# Side-chain replacements in a minibinder against YtrA

A helical glutamine sat at the heart of the modelled binding site on YtrA, an HTH-type transcriptional repressor from Planctomycetota. Polar, aliphatic and aromatic side chains of a 94-residue minibinder all converged on it.

Target sequence: MFLSIDFQSDVAIYLQIVRQIKASIAAGTMRSGQLLPSGRVLSGQLAINPNTVARAFTELQNDGVIESLRGRGMVISSGAAAICRRHRDGVLAERIGGVLAEAWNAGLDAEAIESIVHSELKKLSKTTPNVHVETGPAPASEPATANSTTKKEG

Starting binder: MITDVWLDRERRILNVEFANGRVARYKLPASIEELAEELNGREAELPLEPVEPSDLPLYVRATAPREPGMLVLAIRTRPDDPRNNVFFFWLEPQ

Predicted starting complex, target first:
């Protein structure tokens, strides 16, 4: 899992976390049944307020992407990949729709727009998408490495 | 700017992609399981030498939390990087 927090962005930090976790799940780099780092681990590693991580987890949970596992923490839900891919597709459709509307308002008719889209798709079909999927550990429900966790360390 | 990182566990190679599409490779001194065990709950610097001598060293801080068991790398290419780039690698069951 990769998280890159930009403290200078106008995007709220909790939304950066939500979006990056959803993107990882949609890409298949995180899988159903994987246990997320605890809120304490995540907030400590990201050097952010624990409440910010809690807000991110609450939003992911409300979206059905993660769920609580018997007091052991948050796991990726069985339906998470479908939810995250549908969300990705919706965002892309909205962005594409905005570009199509721009072309329409510039005076292109449907045939001209379709010609542009077809040409651009033909260019893409000649390339291989750049996707790096880590073949991570099988999502054996990581049961038990999480015991009486301690505030080690100072 | 780092845009992606992935691990070749068999070769112990950390692959680091930058915004310009360049990929630099860094040799790990041990498996991530061995590194996590050596850390023993501590935070430590993990200097990584590039495979290609022309690539720059990374500024890496490592921890090994247990819930779940993982190696966590906070990576910077320079001390003044405004981004907090954190990479979480789940440990394989023993």
């Amino acid at each position: 899992m990769f998280l890159s927090i930009d403290f200078q962005s106008d995007v709220a930090i909790y939304l950066q976390i939500v979006r990056q976790i959803k993107a990882s799940i949609a890409a298949g780099t995180m899988r159903s049944g994987q246990l997320l780092p605890s809120g304490r681990v995540l907030s400590g590693q990201l050097a952010i307020n624990p409440n910010t991580v809690a807000r991110a987890f609450t939003e992911l949970q409300n979206d059905g992407v993660i769920e609580s596992l018997r007091g052991r923490g948050m796991v990726i839900s069985s339906g998470a990949a479908a939810i995250c891919r549908r969300h990705r597709d919706g965002v892309l459709a909205e962005r594409i729709g905005g570009v199509l509307a721009e072309a329409w308002n510039a005076g292109l008719d449907a045939e001209a727009i379709e010609s542009i889209v077809h040409s651009e798709l033909k260019k893409l079909s000649k390339t291989t998408p750049n996707v790096h999927v880590e073949t991570g550990p099988a999502p054996a429900s990581e049961p038990a490495t999480a015991n009486s966790t301690t505030k080690k360390e100072g | 700017m780092i845009t992606d990182v992935w691990l070749d566990r068999e070769r112990r190679i950390l692959n680091v992609e930058f915004a310009n599409g360049r990929v630099a490779r860094y040799k790990l001194p041990a498996s991530i399981e061995e590194l996590a065990e050596e850390l023993n709950g501590r935070e430590a610097e993990l200097p990584l030498e590039p495979v290609e001598p022309s690539d720059l060293p990374l500024y890496v801080r490592a921890t090994a939390p247990r819930e779940p068991g993982m190696l966590v790398l906070a990576i910077r290419t320079r001390p003044d990087d405004p981004r907090n780039n954190v990479f979480f690698f789940w440990l394989e069951p023993q």

That glutamine was target Q45. Beside it, binder strand 6 paired with the target's N-terminal strand through backbone hydrogen bonds, from binder N84, V86 and F88 to target I5, L3 and M1, respectively.

All structures and binding changes described here were computed, and none was checked by experiment. Each trial was compared with the baseline, the best design up to that point.

## 1. E43R

Computed binding went down sharply with E43R. Binder E43 lay in a loop with no steady target contact, and the variant could not be placed reliably, so the contacts did not explain the loss.

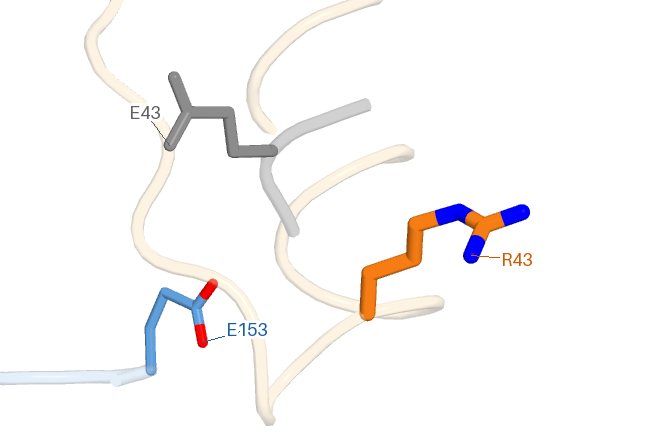
E43R overlaid on the earlier pose near target E153, with the old side chain gray, the new one orange and the target blue. These views use one predicted model apiece and draw its polar contacts as dashes; only those that persist from model to model count as bonds in the text.

## 2. T63H+F88V

The calculation strongly disfavored T63H+F88V. Binder T63, on strand 4, had hydrogen-bonded to target Q45, while binder F88 had nestled among target M1, L3, P37, L42 and Q45. No dependable complex emerged, and either replacement could have been responsible.

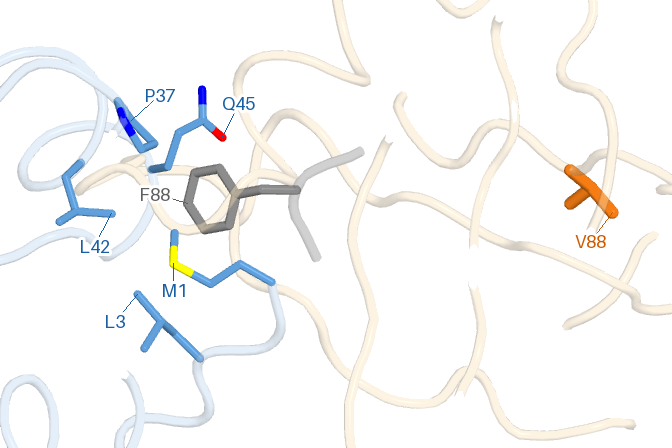
F88V overlaid on the earlier pose, with target M1, L3, P37, L42 and Q45.

## 3. T63N

T63N underperformed badly in silico, leaving the binding mode uncertain. Asparagine can form hydrogen bonds, but its amide reaches farther than threonine's hydroxyl and may have been poorly placed for target Q45.

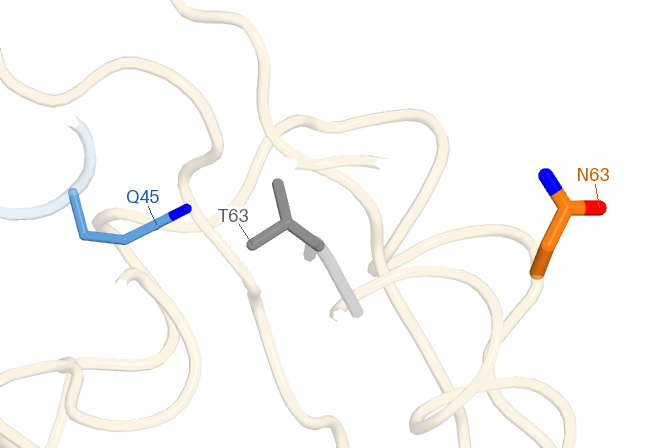
T63N overlaid on the earlier pose beside target Q45.

## 4. V86E

With V86E, computed binding fell steeply. The valine had rested against target Q45 and L46, and the variant had no trustworthy pose. Burying a charge beside a leucine was probably costly.

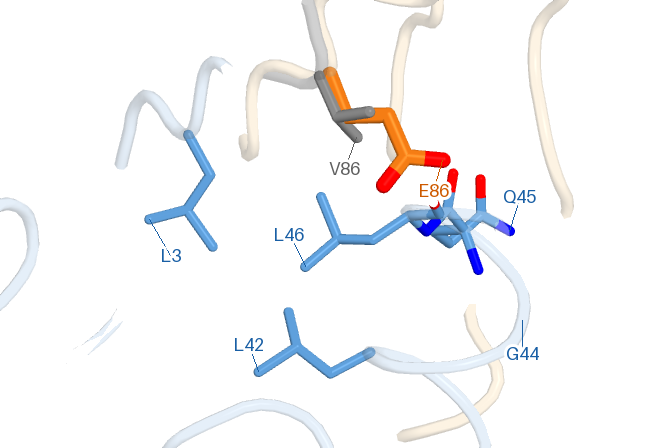
V86E overlaid on the earlier pose, with target L3, L42, Q45 and L46.

## 5. V72Q

V72Q was heavily disfavored by the calculation. Binder V72, on strand 5, had leaned on target Q45. No reliable arrangement was found with glutamine, which may have been too long or too polar for that space.

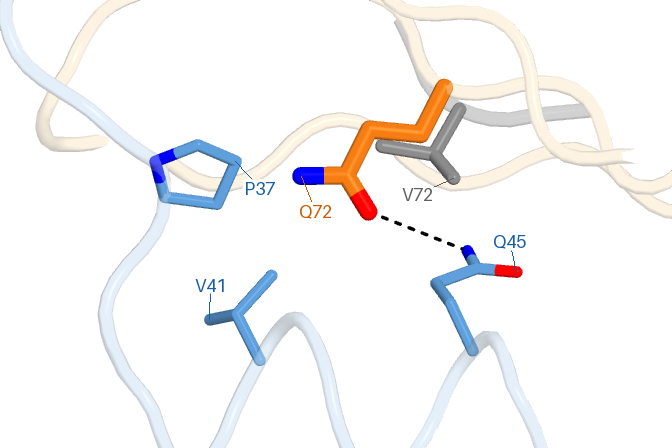
V72Q with target P37, V41 and Q45.

## 6. T3M

Computed binding went up with T3M, which joined the baseline. Both old and new side chains, on strand 1, only grazed target F2. The pose shifted, however: binder W90 gained contact with target P37, binder R83 lost its salt bridge to target D6, and binder N84 lost its hydrogen bond to the target Q45 backbone. The benefit may therefore have been indirect.

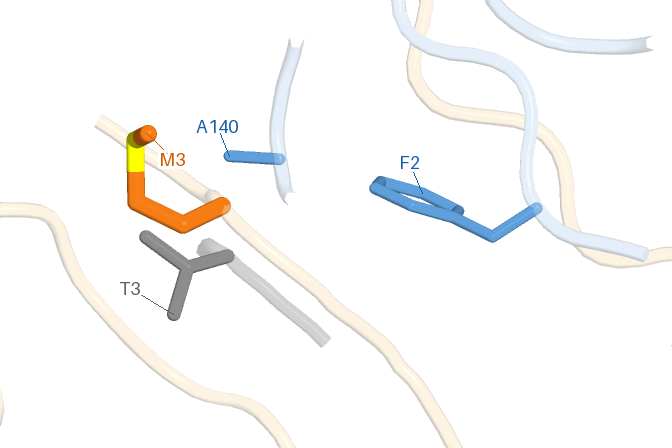
T3M with target F2 and A140.

## 7. F88A

F88A sent computed binding far below the baseline. Alanine kept the backbone bond and contact with target M1 but no longer reached target L3, P37, L42 or Q45. The binder moved, and its W90 lost target M30 and P37. Strand pairing apparently could not make up for the ring missing from this largely hydrophobic pocket.

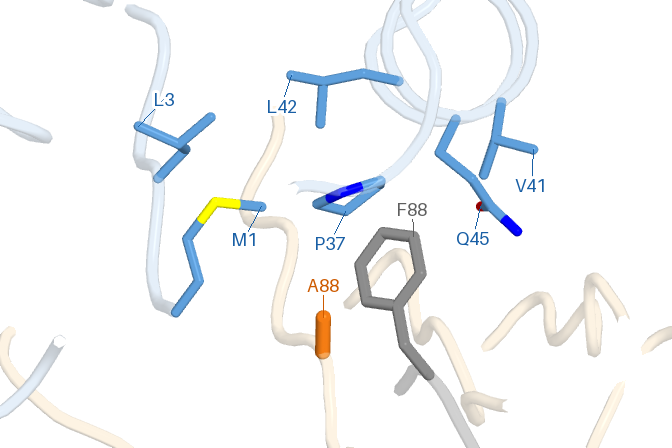
F88A with target M1, L3, P37, V41, L42 and Q45.

## 8. V72Y

V72Y underperformed by a wide margin in silico. Tyrosine reached target P37 and V41 as well as Q45, but in the altered pose binder W90 lost target M1 and P37, and binder P68 lost target L36. The larger ring seemed to gain its contacts at its neighbors' expense.

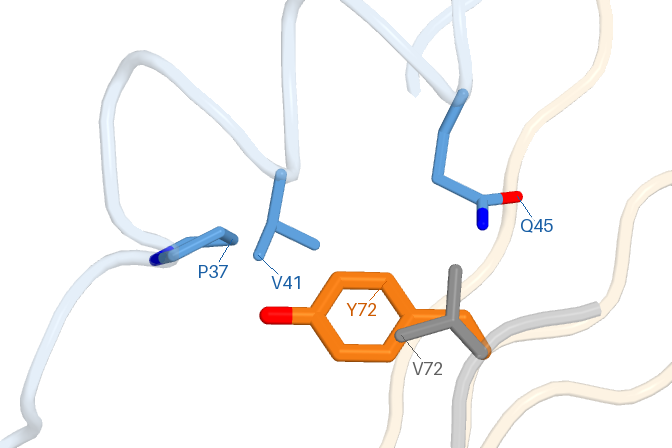
V72Y with target P37, V41 and Q45.

## 9. R83S+F87W

The pair R83S+F87W was strongly disfavored by the calculation. In the baseline, binder loop residue R83 had no persistent partner, while binder F87 lay against target M1 and F2. Tryptophan may have crowded the paired strands, but without a credible pose or separate tests the cause stayed open.

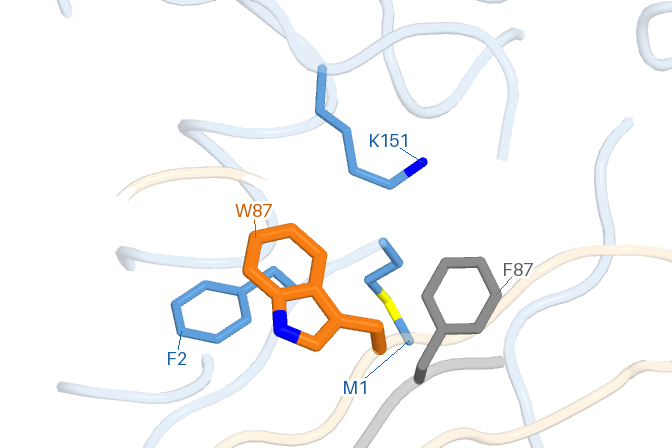
F87W with target M1, F2 and K151.

## 10. N85E

Computed binding went down with N85E. Glutamate, on strand 6, touched target F2 and S4 but lacked asparagine's hydrogen bond to S4. As the pose shifted, binder I2 and V5 left target F2, and binder N84 left target F7. A new hydrogen bond from binder D4 to target H132 apparently did not compensate.

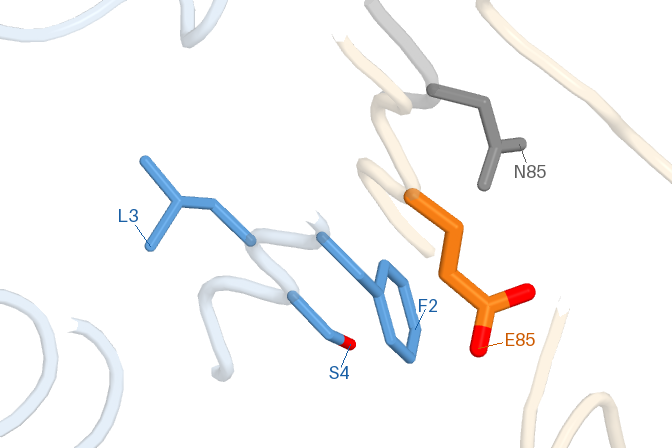
N85E with target F2, L3 and S4.

## 11. W6Y+R83N

W6Y+R83N left computed binding about level and was not kept. On strand 1, tyrosine met target H132 as tryptophan had, while binder N83 merely brushed target Q45 and L46. Preserving an aromatic contact and replacing an unengaged arginine plausibly changed little.

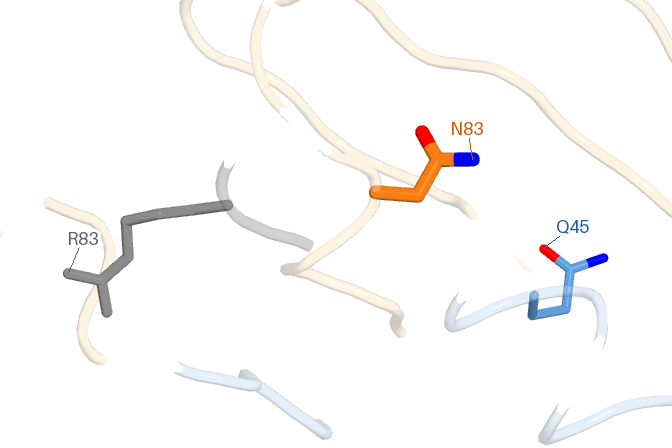
R83N near target Q45, with the old binder overlaid on the new pose.

## 12. V5A+E17R

V5A+E17R outperformed the baseline in silico, and both replacements were carried forward. Alanine, on strand 1, gave up valine's contact with target F2. Arginine, on strand 2, skimmed target N130, whereas glutamate had lacked a steady partner. The binder also resettled, and its R83 formed a hydrogen bond to target S4 and regained the salt bridge to target D6. These bonds may explain the gain, though neither replacement could be credited alone.

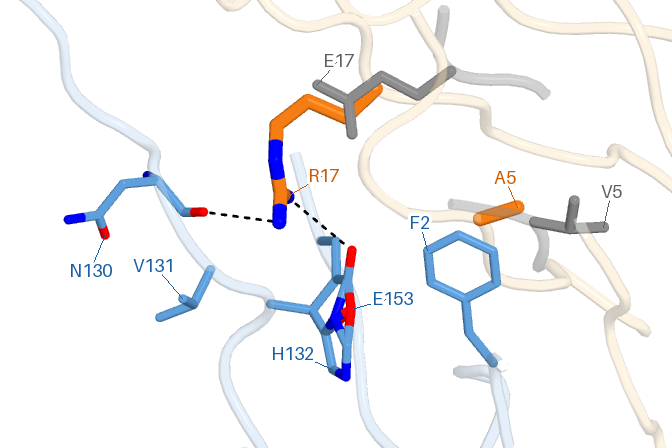
V5A+E17R with target F2, N130, V131, H132 and E153.

## 13. F87V

The calculation favored F87V, and it entered the baseline. Phenylalanine had pressed against target F2, whereas valine made only glancing contact with target M1 and F2. Binder A5 now met target F2. The smaller, β-branched residue suits a strand and may have let the surfaces fit together better.

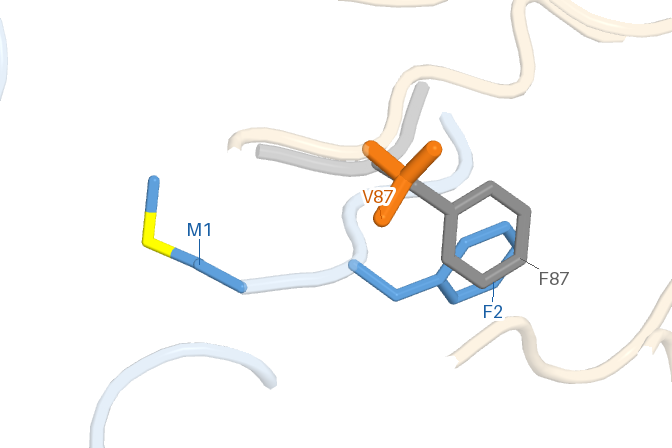
F87V with target M1 and F2.

## 14. M3A

Computed binding was essentially unchanged by M3A, so binder M3 stayed. Alanine, like methionine, scarcely reached target F2, suggesting that a long side chain was unnecessary here in this baseline.

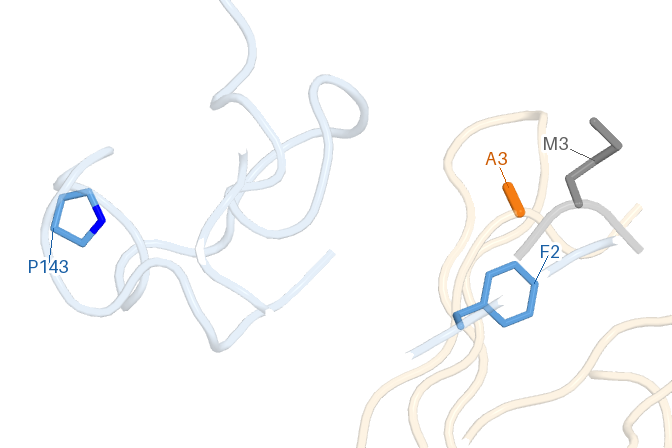
M3A with target F2 and P143.

## 15. N85R

N85R underperformed in silico. Arginine lay against target F2 and S4 without the hydrogen bond to S4. Since replacements of either charge lost that bond and fared worse, asparagine's hydrogen-bonding geometry probably mattered more than the sign of the charge.

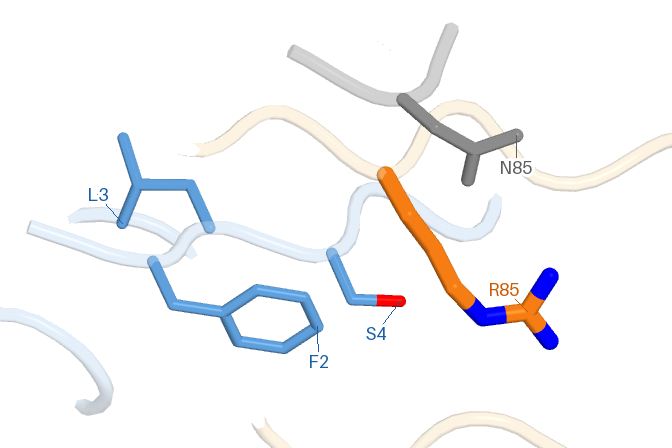
N85R with target F2, L3 and S4.

## 16. T63S

T63S roughly matched the baseline in silico and was not adopted. Serine preserved the hydrogen bond to target Q45. Set beside T63N, this suggested that a hydroxyl close to the backbone was the useful feature, and threonine's methyl group dispensable.

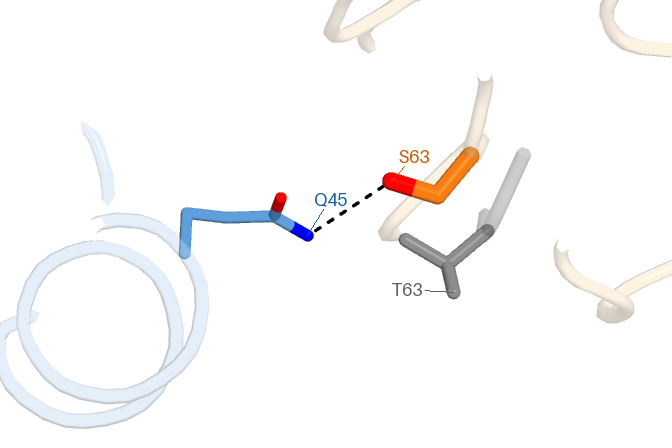
T63S beside target Q45.

## 17. N84Y

Computed binding dropped with N84Y. Tyrosine retained the backbone pairing with target I5 and lay against target F7 and L46, but the hydrogen bond to the L46 backbone vanished. Binder W90 also lost target M30. Aromatic bulk appeared to be a poor trade for a well-placed amide.

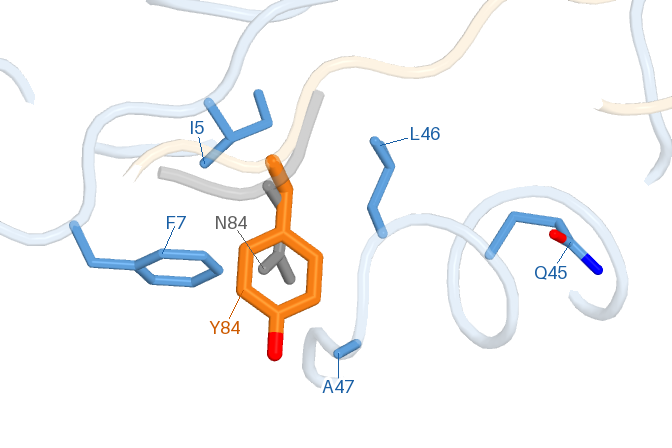
N84Y with target I5, F7, Q45, L46 and A47.

## 18. P68G+F88V

P68G+F88V was disfavored by the calculation. Glycine kept little of the loop proline's contact with target L35, and valine held target M1 and P37 but missed L3, L42 and Q45. In the shifted pose, binder M70 gained target L35 and L36, while binder T63 lost its bond to target Q45. An underfilled pocket would agree with F88A, although a looser loop may have contributed.

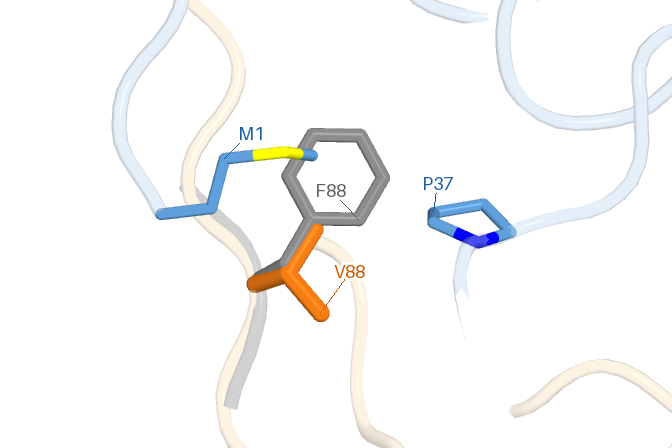
F88V near target M1 and P37, with the old binder overlaid on the new pose.

## The resulting design

The best design carried T3M+V5A+E17R+F87V. It far outperformed the start in silico, and its interface was predicted with confidence.

Final binder: MIMDAWLDRERRILNVRFANGRVARYKLPASIEELAEELNGREAELPLEPVEPSDLPLYVRATAPREPGMLVLAIRTRPDDPRNNVVFFWLEPQ

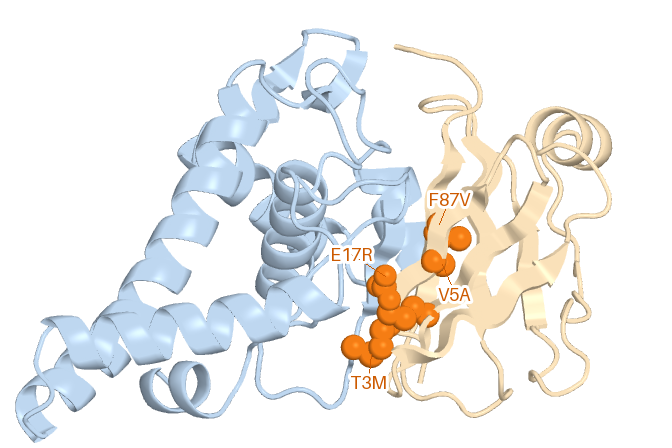
The final complex, with the target pale blue, the binder pale orange and the side chains of T3M+V5A+E17R+F87V as orange spheres.

## What this target wants from a binder

The predictions favored a strand paired with the target's N-terminus through binder positions 84, 86 and 88. Phenylalanine at 88 filled the pocket between the target's strand and helix, while binder W90 covered target M1, M30, L35 and P37. In the final model, the binder's P65, E67 and P68 added loop contacts with target V41, S38 and L35, respectively.

Around target Q45, the calculation preferred compact side chains: valines at binder 72 and 86, and threonine or serine at 63. Asparagines suited binder 84 and 85, where they hydrogen-bonded to the target's L46 backbone and to its S4. Computed gains came from outside these anchors, including a smaller residue at binder 87.

The predictions argued against shrinking binder 88, lengthening 63 or 72, putting a ring at 84, or placing a charge at 85 or an acid at 86. They also disfavored arginine at binder 43, so even a position without steady target contact was not necessarily free to change.